# Tuning a nanobody against ribonuclease VapC

The target is ribonuclease VapC from Acidobacteriota.

Target sequence: MSVGRKPSVSSPVVLDTSAIVALLDEEPGADLVRSVIFNAAISAVTLAEAYSILSKRGQDGIAALSEIRFAIEHVIPFTEDQAETAGALRGPTKHAGLSLGDRACIALAIALGVELYTADRIWATLNLPCTIKLIR

Starting nanobody sequence: QVQLQESGGGLVQPGGSLRLSCAASGSTDSIINMGWYRQAPGKQREQVATIASDGSTIYADSVKGRFTISRDNAKNTVYLQMNSLKPEDTAVYYCNAGWRLPSYRTADSWGQGTQVTVSS

Predicted complex (target, then binder):
């Protein structure tokens, strides 16, 4: 049974790394991410990936991410239950090249029962056990 | 294999409070989250609040600061404390549990729904 409305500006969502980067770089889809970011959750693993990407931009990248971090409602630890889910997702997603970090993000969306926002179109093709929302 | 039983709905004046309860039974060790959704007439069902197995909570913007979800793990029961109720909170409220199937798959169980009406 599907839920009635997911997502909306009032509903919580999960963002992956590509959605975070799209907002920071003002890519197509940034406005959608901006509209939901104050009720968004991200995995601690996603935060680590974002910091890793932006650290190559020096102090300006880190400062920009820190401001976005302030806007994000929840950063959720990666738990043993989520790790089990992420591990189980390896087989079904290996052909699409999803990393452990990608699977950790998906595991969080499953754990919270929310839609996952991403710029990566291949995720929408994978028949995942969470609803994928493309930001562009 | 997860069954849900809701209670606690009713009629209340604006500014009032209600507490909803939802008890889970069956394969409760497989539950990964529980939460509350609502559906007003002519609208799509929306997520109100969810509590994950690790205790993390999320809320719809429209209820933040007014509603609190909590869980009694010993009783496999979740509660929704609804304070400062407004007419726009009028809806049928449904309990939901997400739970693990073998492999990476999941299923949802839903309660029957309980009416909450906020009227002046």
């Amino acid at each position: 049974m599907s839920v009635g409305r997911k997502p909306s500006v009032s509903s919580p969502v999960v963002l992956d790394t590509s959605a975070i980067v799209a907002l920071l770089d003002e890519e197509p889809g940034a406005d959608l991410v901006r509209s939901v970011i104050f009720n968004a959750a991200i995995s601690a693993v996603t935060l680590a990936e974002a910091y890793s990407i932006l650290s190559k931009r020096g102090q300006d990248g880190i400062a920009a991410l820190s401001e976005i971090r302030f806007a994000i409602e929840h950063v959720i630890p990666f738990t043993e239950d989520q790790a089990e889910t992420a591990g189980a997702l390896r087989g079904p997603t290996k052909h699409a090249g999803l990393s452990l970090g990608d699977r950790a993000c998906i595991a969080l969306a499953i754990a919270l029962g929310v839609e996952l926002y991403t710029a990566d179109r291949i995720w929408a093709t994978l028949n995942l056990p969470c609803t994928i929302k493309l930001i562009r | 294999q997860v069954q849900l039983q809701e209670s606690g709905g009713g009629l209340v004046q604006p500014g009032g409070s209600l507490r909803l309860s939802c008890a889970a039974s069956g394969s409760t060790d497989s539950i990964i989250n529980m939460g509350w959704y609502r559906q007003a007439p002519g609208k799509q069902r929306e997520q109100v609040a969810t509590i994950a197995s690790d205790g993390s909570t999320i809320y719809a913007d429209s209820v933040k600061g007014r509603f609190t979800i909590s869980r009694d793990n010993a009783k496999n029961t979740v509660y929704l404390q609804m304070n400062s109720l407004k007419p726009e909170d009028t809806a049928v409220y449904y309990c939901n549990a997400g739970w693990r199937l073998p492999s990476y798959r999941t299923a949802d169980s839903w309660g029957q729904g309980t009416q909450v009406t906020v009227s002046s």

Every structure and binding change described here is a computational prediction, not an experimental observation.

## The CDR loops

The first mutant is Thr106Ser, in the nanobody's CDR3, where the threonine grazes the target's Ile110 and Pro129. The model predicts impaired binding, so the starting design remains the parent sequence, the one on which new mutations are made.

The mutant has no reliable placement on the target, so there are no new contacts to read. Serine keeps threonine's hydroxyl but lacks its methyl group, which may matter beside two nonpolar residues.

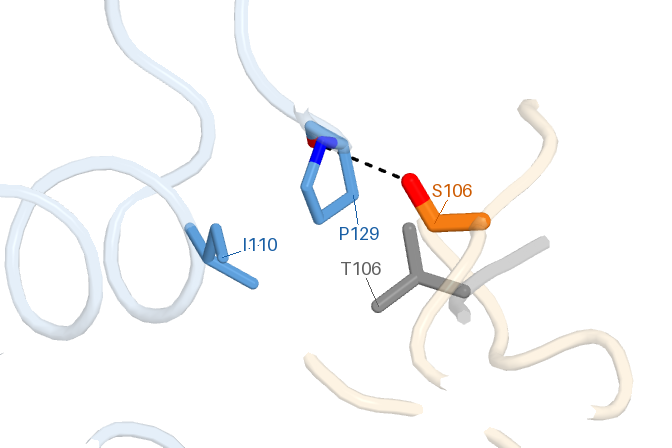
Thr106Ser beside the target's Ile110 and Pro129, with the old side chain in gray, the new one in orange and target residues in blue. Here and below, any dashes link polar atoms that lie close in one sampled model; the text follows the consensus of the predictions, so the two can differ.

Asp54Ser changes a CDR2 aspartate that rests against the target's Thr79. It is likely a setback, and the parent sequence keeps Asp54.

The model cannot settle on a bound arrangement. Serine is shorter and uncharged, so either the reach or the charge of aspartate could be contributing.

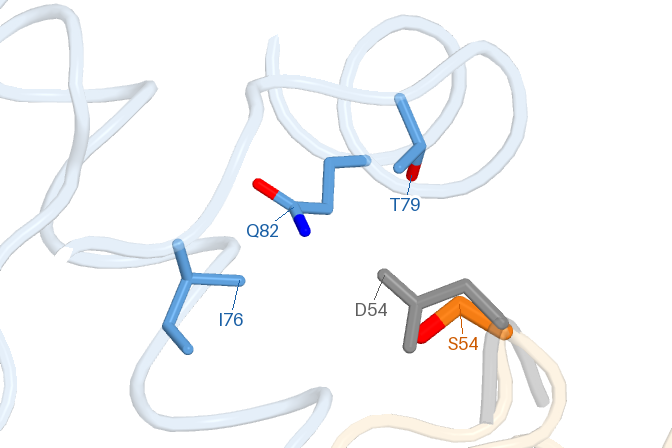
Asp54Ser, overlaid on the parent's pose, with the target's Ile76, Thr79 and Gln82.

Tyr104Ser replaces a CDR3 tyrosine that lies across the target's Ala88, Leu89, Pro92 and Pro129. This variant is predicted to bind less strongly and is dropped.

Where the serine would sit is uncertain. All four target residues are nonpolar, and a very small, polar side chain probably covers them poorly.

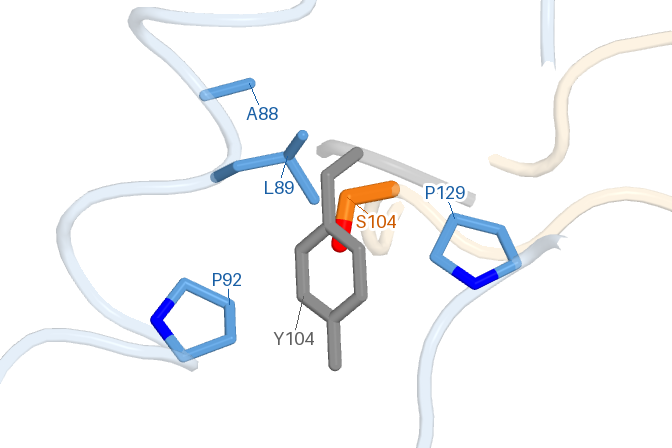
Tyr104Ser with the target's Ala88, Leu89, Pro92 and Pro129.

In CDR1, Asn33Glu alters an asparagine that hydrogen-bonds to the backbone of the target's Ile110 and Ala111 and also leans on Ala111. The computed result is weaker binding, so Asn33 stays.

No dependable complex emerges. Asparagine's amide can donate hydrogen bonds to backbone carbonyls, whereas a charged glutamate cannot, and its extra length may also fit badly so close to the target's main chain.

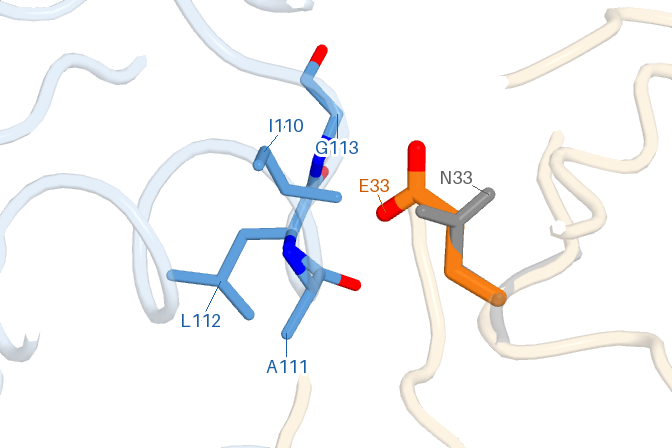
Asn33Glu, overlaid on the parent's pose, with the target's Ile110, Ala111, Leu112 and Gly113.

Ser56Glu lengthens a CDR2 residue that only brushes the target's Ile76. The mutation is likely a step backward and is not kept.

The model is unsure how this mutant docks. A plausible reason is that a carboxylate must shed water to approach isoleucine, which offers no polar partner in return.

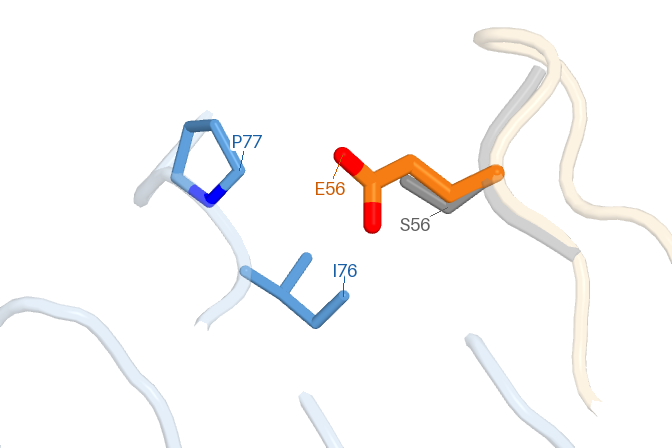
Ser56Glu, overlaid on the parent's pose, with the target's Ile76 and Pro77.

## CDR3 and the patch around the target's Ala88 and Pro129

Tyr104Lys returns to the tyrosine covering the target's Ala88, Leu89, Pro92 and Pro129. The variant is expected to bind less strongly, and tyrosine is retained.

Its contacts cannot be assigned with confidence. Lysine has the length that serine lacks, but its flexible chain and charged tip seem a poor match for this nonpolar surface.

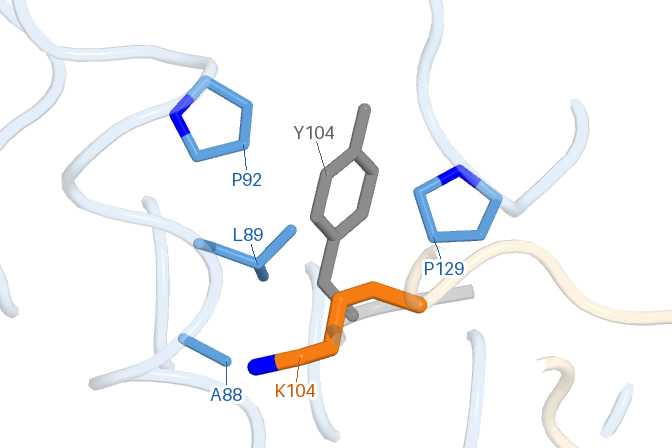
Tyr104Lys with the target's Ala88, Leu89, Pro92 and Pro129.

Next door, Ser103Gly removes the side chain of a residue in light contact with the target's Ala88. The model predicts improved binding, and this mutant becomes the parent sequence.

Gly103 touches Ala88 just as lightly, so the contacts do not explain the gain. Glycine allows backbone angles that other residues disfavor, which might help the loop settle against the target.

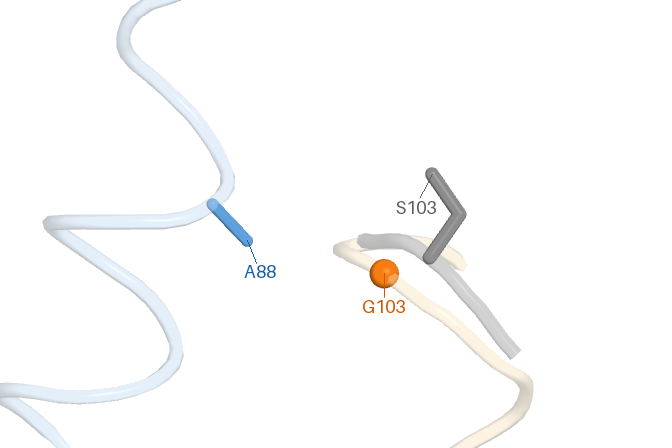
Ser103Gly with the target's Ala88.

Thr106Val changes a threonine that, in the new parent sequence, sits against the target's Pro129. It is likely an improvement and is carried forward with Gly103.

Val106 makes only glancing contact with the target's Ile110 and Pro129, so tighter packing is not evident. Valine has nearly threonine's shape, with a methyl in place of the hydroxyl. Together with the serine result, this suggests that the position prefers a more nonpolar side chain.

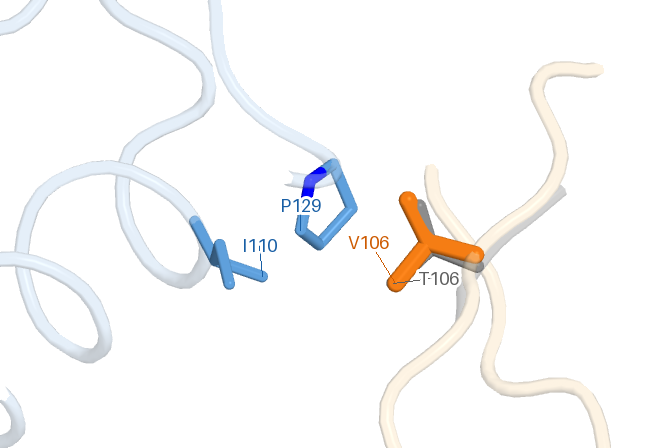
Thr106Val with the target's Ile110 and Pro129.

## CDR2 and the target's strands

Ile58Leu moves the branch point of a CDR2 side chain that presses on the target's Pro12 and Leu112. The variant is predicted to bind more strongly, and Leu58 joins the parent sequence.

Leucine keeps the Pro12 contact and trades Leu112 for Ala41 and His74 on the target's strands. Other nanobody residues adjust too. Asn33 gains contact with Leu112 and loses its hydrogen bond to the Ala111 backbone. Gln47 settles against Pro12 and shifts its hydrogen bond from the backbone of Leu112 to that of Gly113, while Ser53 loses its hydrogen bond to the target's Asp81. Leucine's shape may suit the strands better, although the gain could also come from this wider reseating.

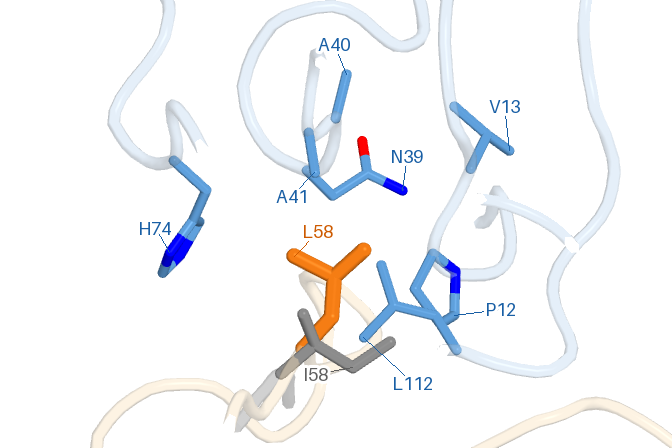
Ile58Leu with the target's Pro12, Val13, Asn39, Ala40, Ala41, His74 and Leu112.

## Along CDR3

Ala107Ser adds a hydroxyl to a nanobody residue that has no consistent contact with the target. The model predicts essentially unaltered binding, so the parent sequence keeps alanine.

Serine finds no lasting partner either, which is probably why the swap matters little.

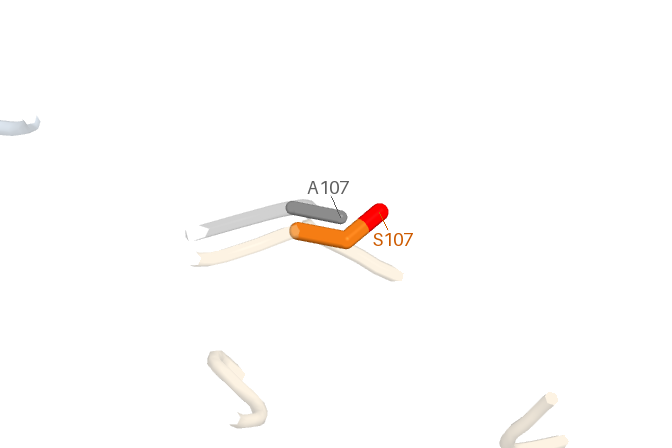
Ala107Ser, with no target residue close enough to be drawn.

Tyr104Thr shrinks the tyrosine, which now contacts the target's Ala88, Leu89 and Pro129. It is likely a wash, and Tyr104 stays.

Threonine holds on to Ala88 and Leu89 but loses Pro129. Elsewhere, the nanobody's Glu46 gains a hydrogen bond to the target's Ser10, and its Lys64 forms a salt bridge with the target's Glu73. Threonine's methyl may preserve packing that serine and lysine cannot, and the added polar contacts may offset the missing ring. Those earlier mutants have a different parent sequence, however, so the comparison is imperfect.

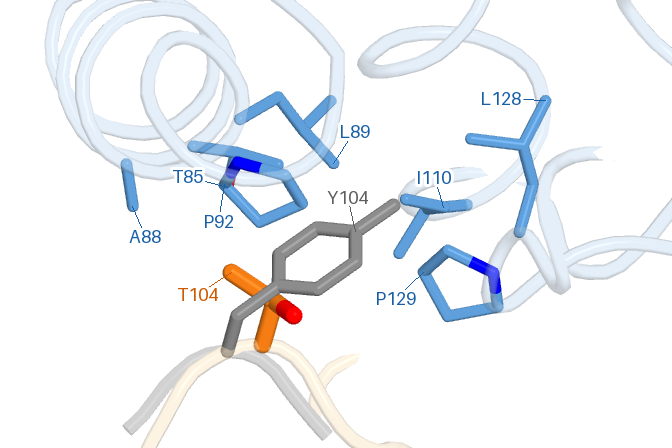
Tyr104Thr with the target's Thr85, Ala88, Leu89, Pro92, Ile110, Leu128 and Pro129.

## Along CDR2

Asp54Leu replaces an aspartate that now just skims the target's Thr79 and Gln82. This variant is predicted to bind far less strongly and is discarded.

The model finds no convincing way to seat it. Leucine is similar in size but cannot hydrogen-bond through its side chain. Since serine also does worse, the carboxylate itself may matter, though such faint contacts do not explain so large a loss.

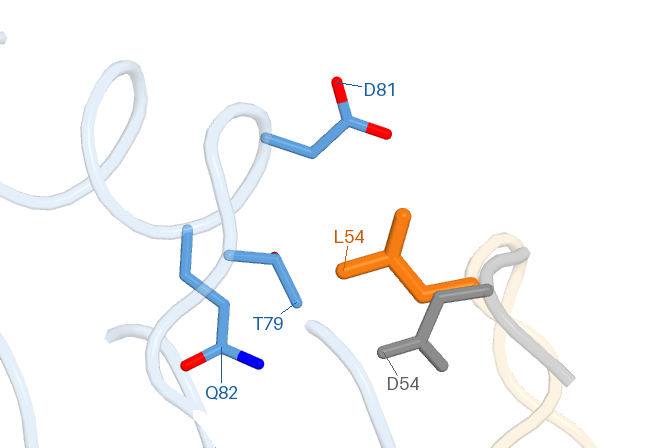
Asp54Leu, overlaid on the parent's pose, with the target's Thr79, Asp81 and Gln82.

Ser56Asp puts a charge on a serine that now rests against the target's Ile76. It is likely a major setback, so Ser56 remains.

The bound geometry is again unresolved. Both acidic residues fare poorly here, consistent with a cost for placing negative charge or extra bulk against isoleucine.

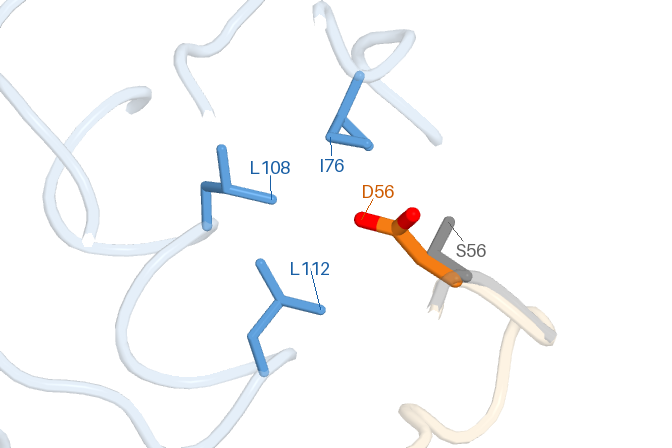
Ser56Asp, overlaid on the parent's pose, with the target's Ile76, Leu108 and Leu112.

Ala52Val enlarges an alanine nestled against the target's Ala111. The model predicts severely impaired binding, and the mutation is rejected.

There is no trustworthy structure to inspect. Two alanines in contact imply a close approach, and valine's two extra methyl groups may push the surfaces apart.

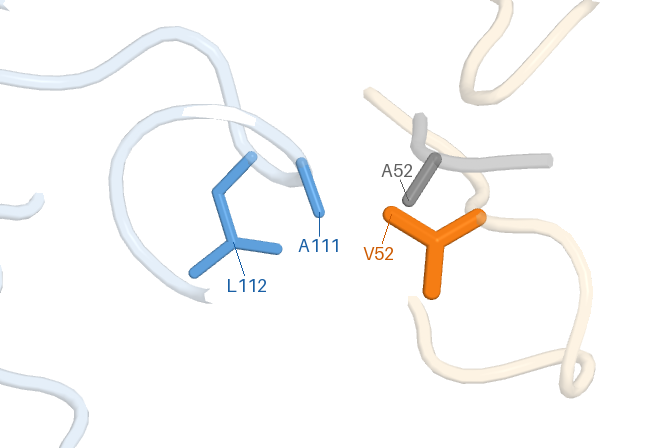
Ala52Val with the target's Ala111 and Leu112.

Thr57Asn swaps one polar residue for another at a position that just reaches the target's His74. The variant is expected to bind about as strongly, leaving the parent sequence unchanged.

Asn57 makes the same slight contact. The nanobody's Leu58 picks up the target's Leu112, while its Asp61 loses contact with the target's Asn39, and these small shifts may cancel.

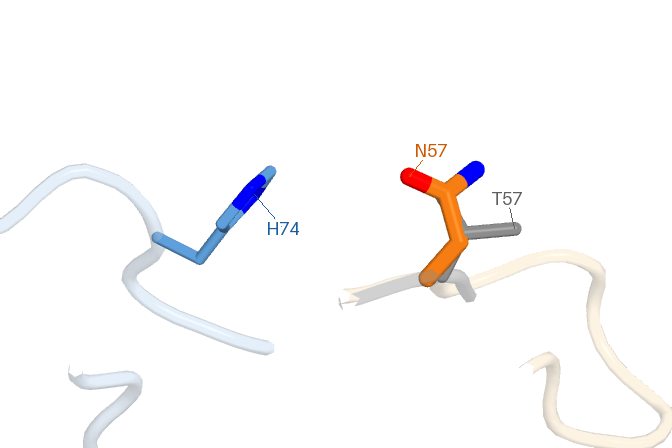
Thr57Asn with the target's His74.

## The whole interface

The best design is Ile58Leu/Ser103Gly/Thr106Val. It is predicted to bind far better than the starting nanobody, with moderate confidence in the modelled interface.

Final sequence: QVQLQESGGGLVQPGGSLRLSCAASGSTDSIINMGWYRQAPGKQREQVATIASDGSTLYADSVKGRFTISRDNAKNTVYLQMNSLKPEDTAVYYCNAGWRLPGYRVADSWGQGTQVTVSS

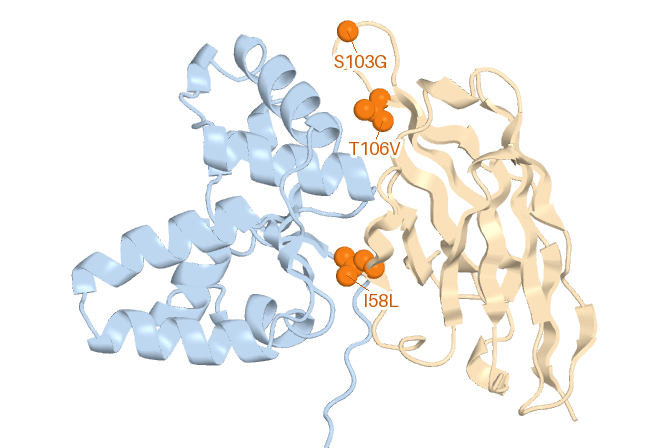
The final complex, with the target in pale blue, the nanobody in pale orange and the side chains changed by Ile58Leu/Ser103Gly/Thr106Val as orange spheres.

The predictions favor a binder that covers two largely nonpolar areas of VapC. One, formed by Pro12, Ala41 and His74, suits leucine at nanobody position 58. The other, formed by Ala88, Leu89 and Pro129, is met by Tyr104 and a small hydrophobic Val106, with glycine preferred at 103. Threonine is tolerated at 104.

Between these areas, the nanobody's Ile32 and Ala52 rest on the target's Ile110 and Ala111. The neutral polar side chains of Asn33, Thr50 and Gln47 hydrogen-bond to the target backbone at Ile110, Leu112 and Gly113, respectively. The nanobody's Lys64 and Arg100 add hydrogen bonds to the target's Phe38 backbone and to Thr85. Of this group, only positions 33 and 52 are tested by mutation.

On the nanobody, the predictions favor keeping a small alanine at 52, asparagine at 33, aspartate at 54 and serine at 56, while mild changes at 57 and 107 make little difference. They argue against acidic residues at 33 or 56, added bulk at 52, serine or leucine at 54, serine or lysine at 104, and serine at 106.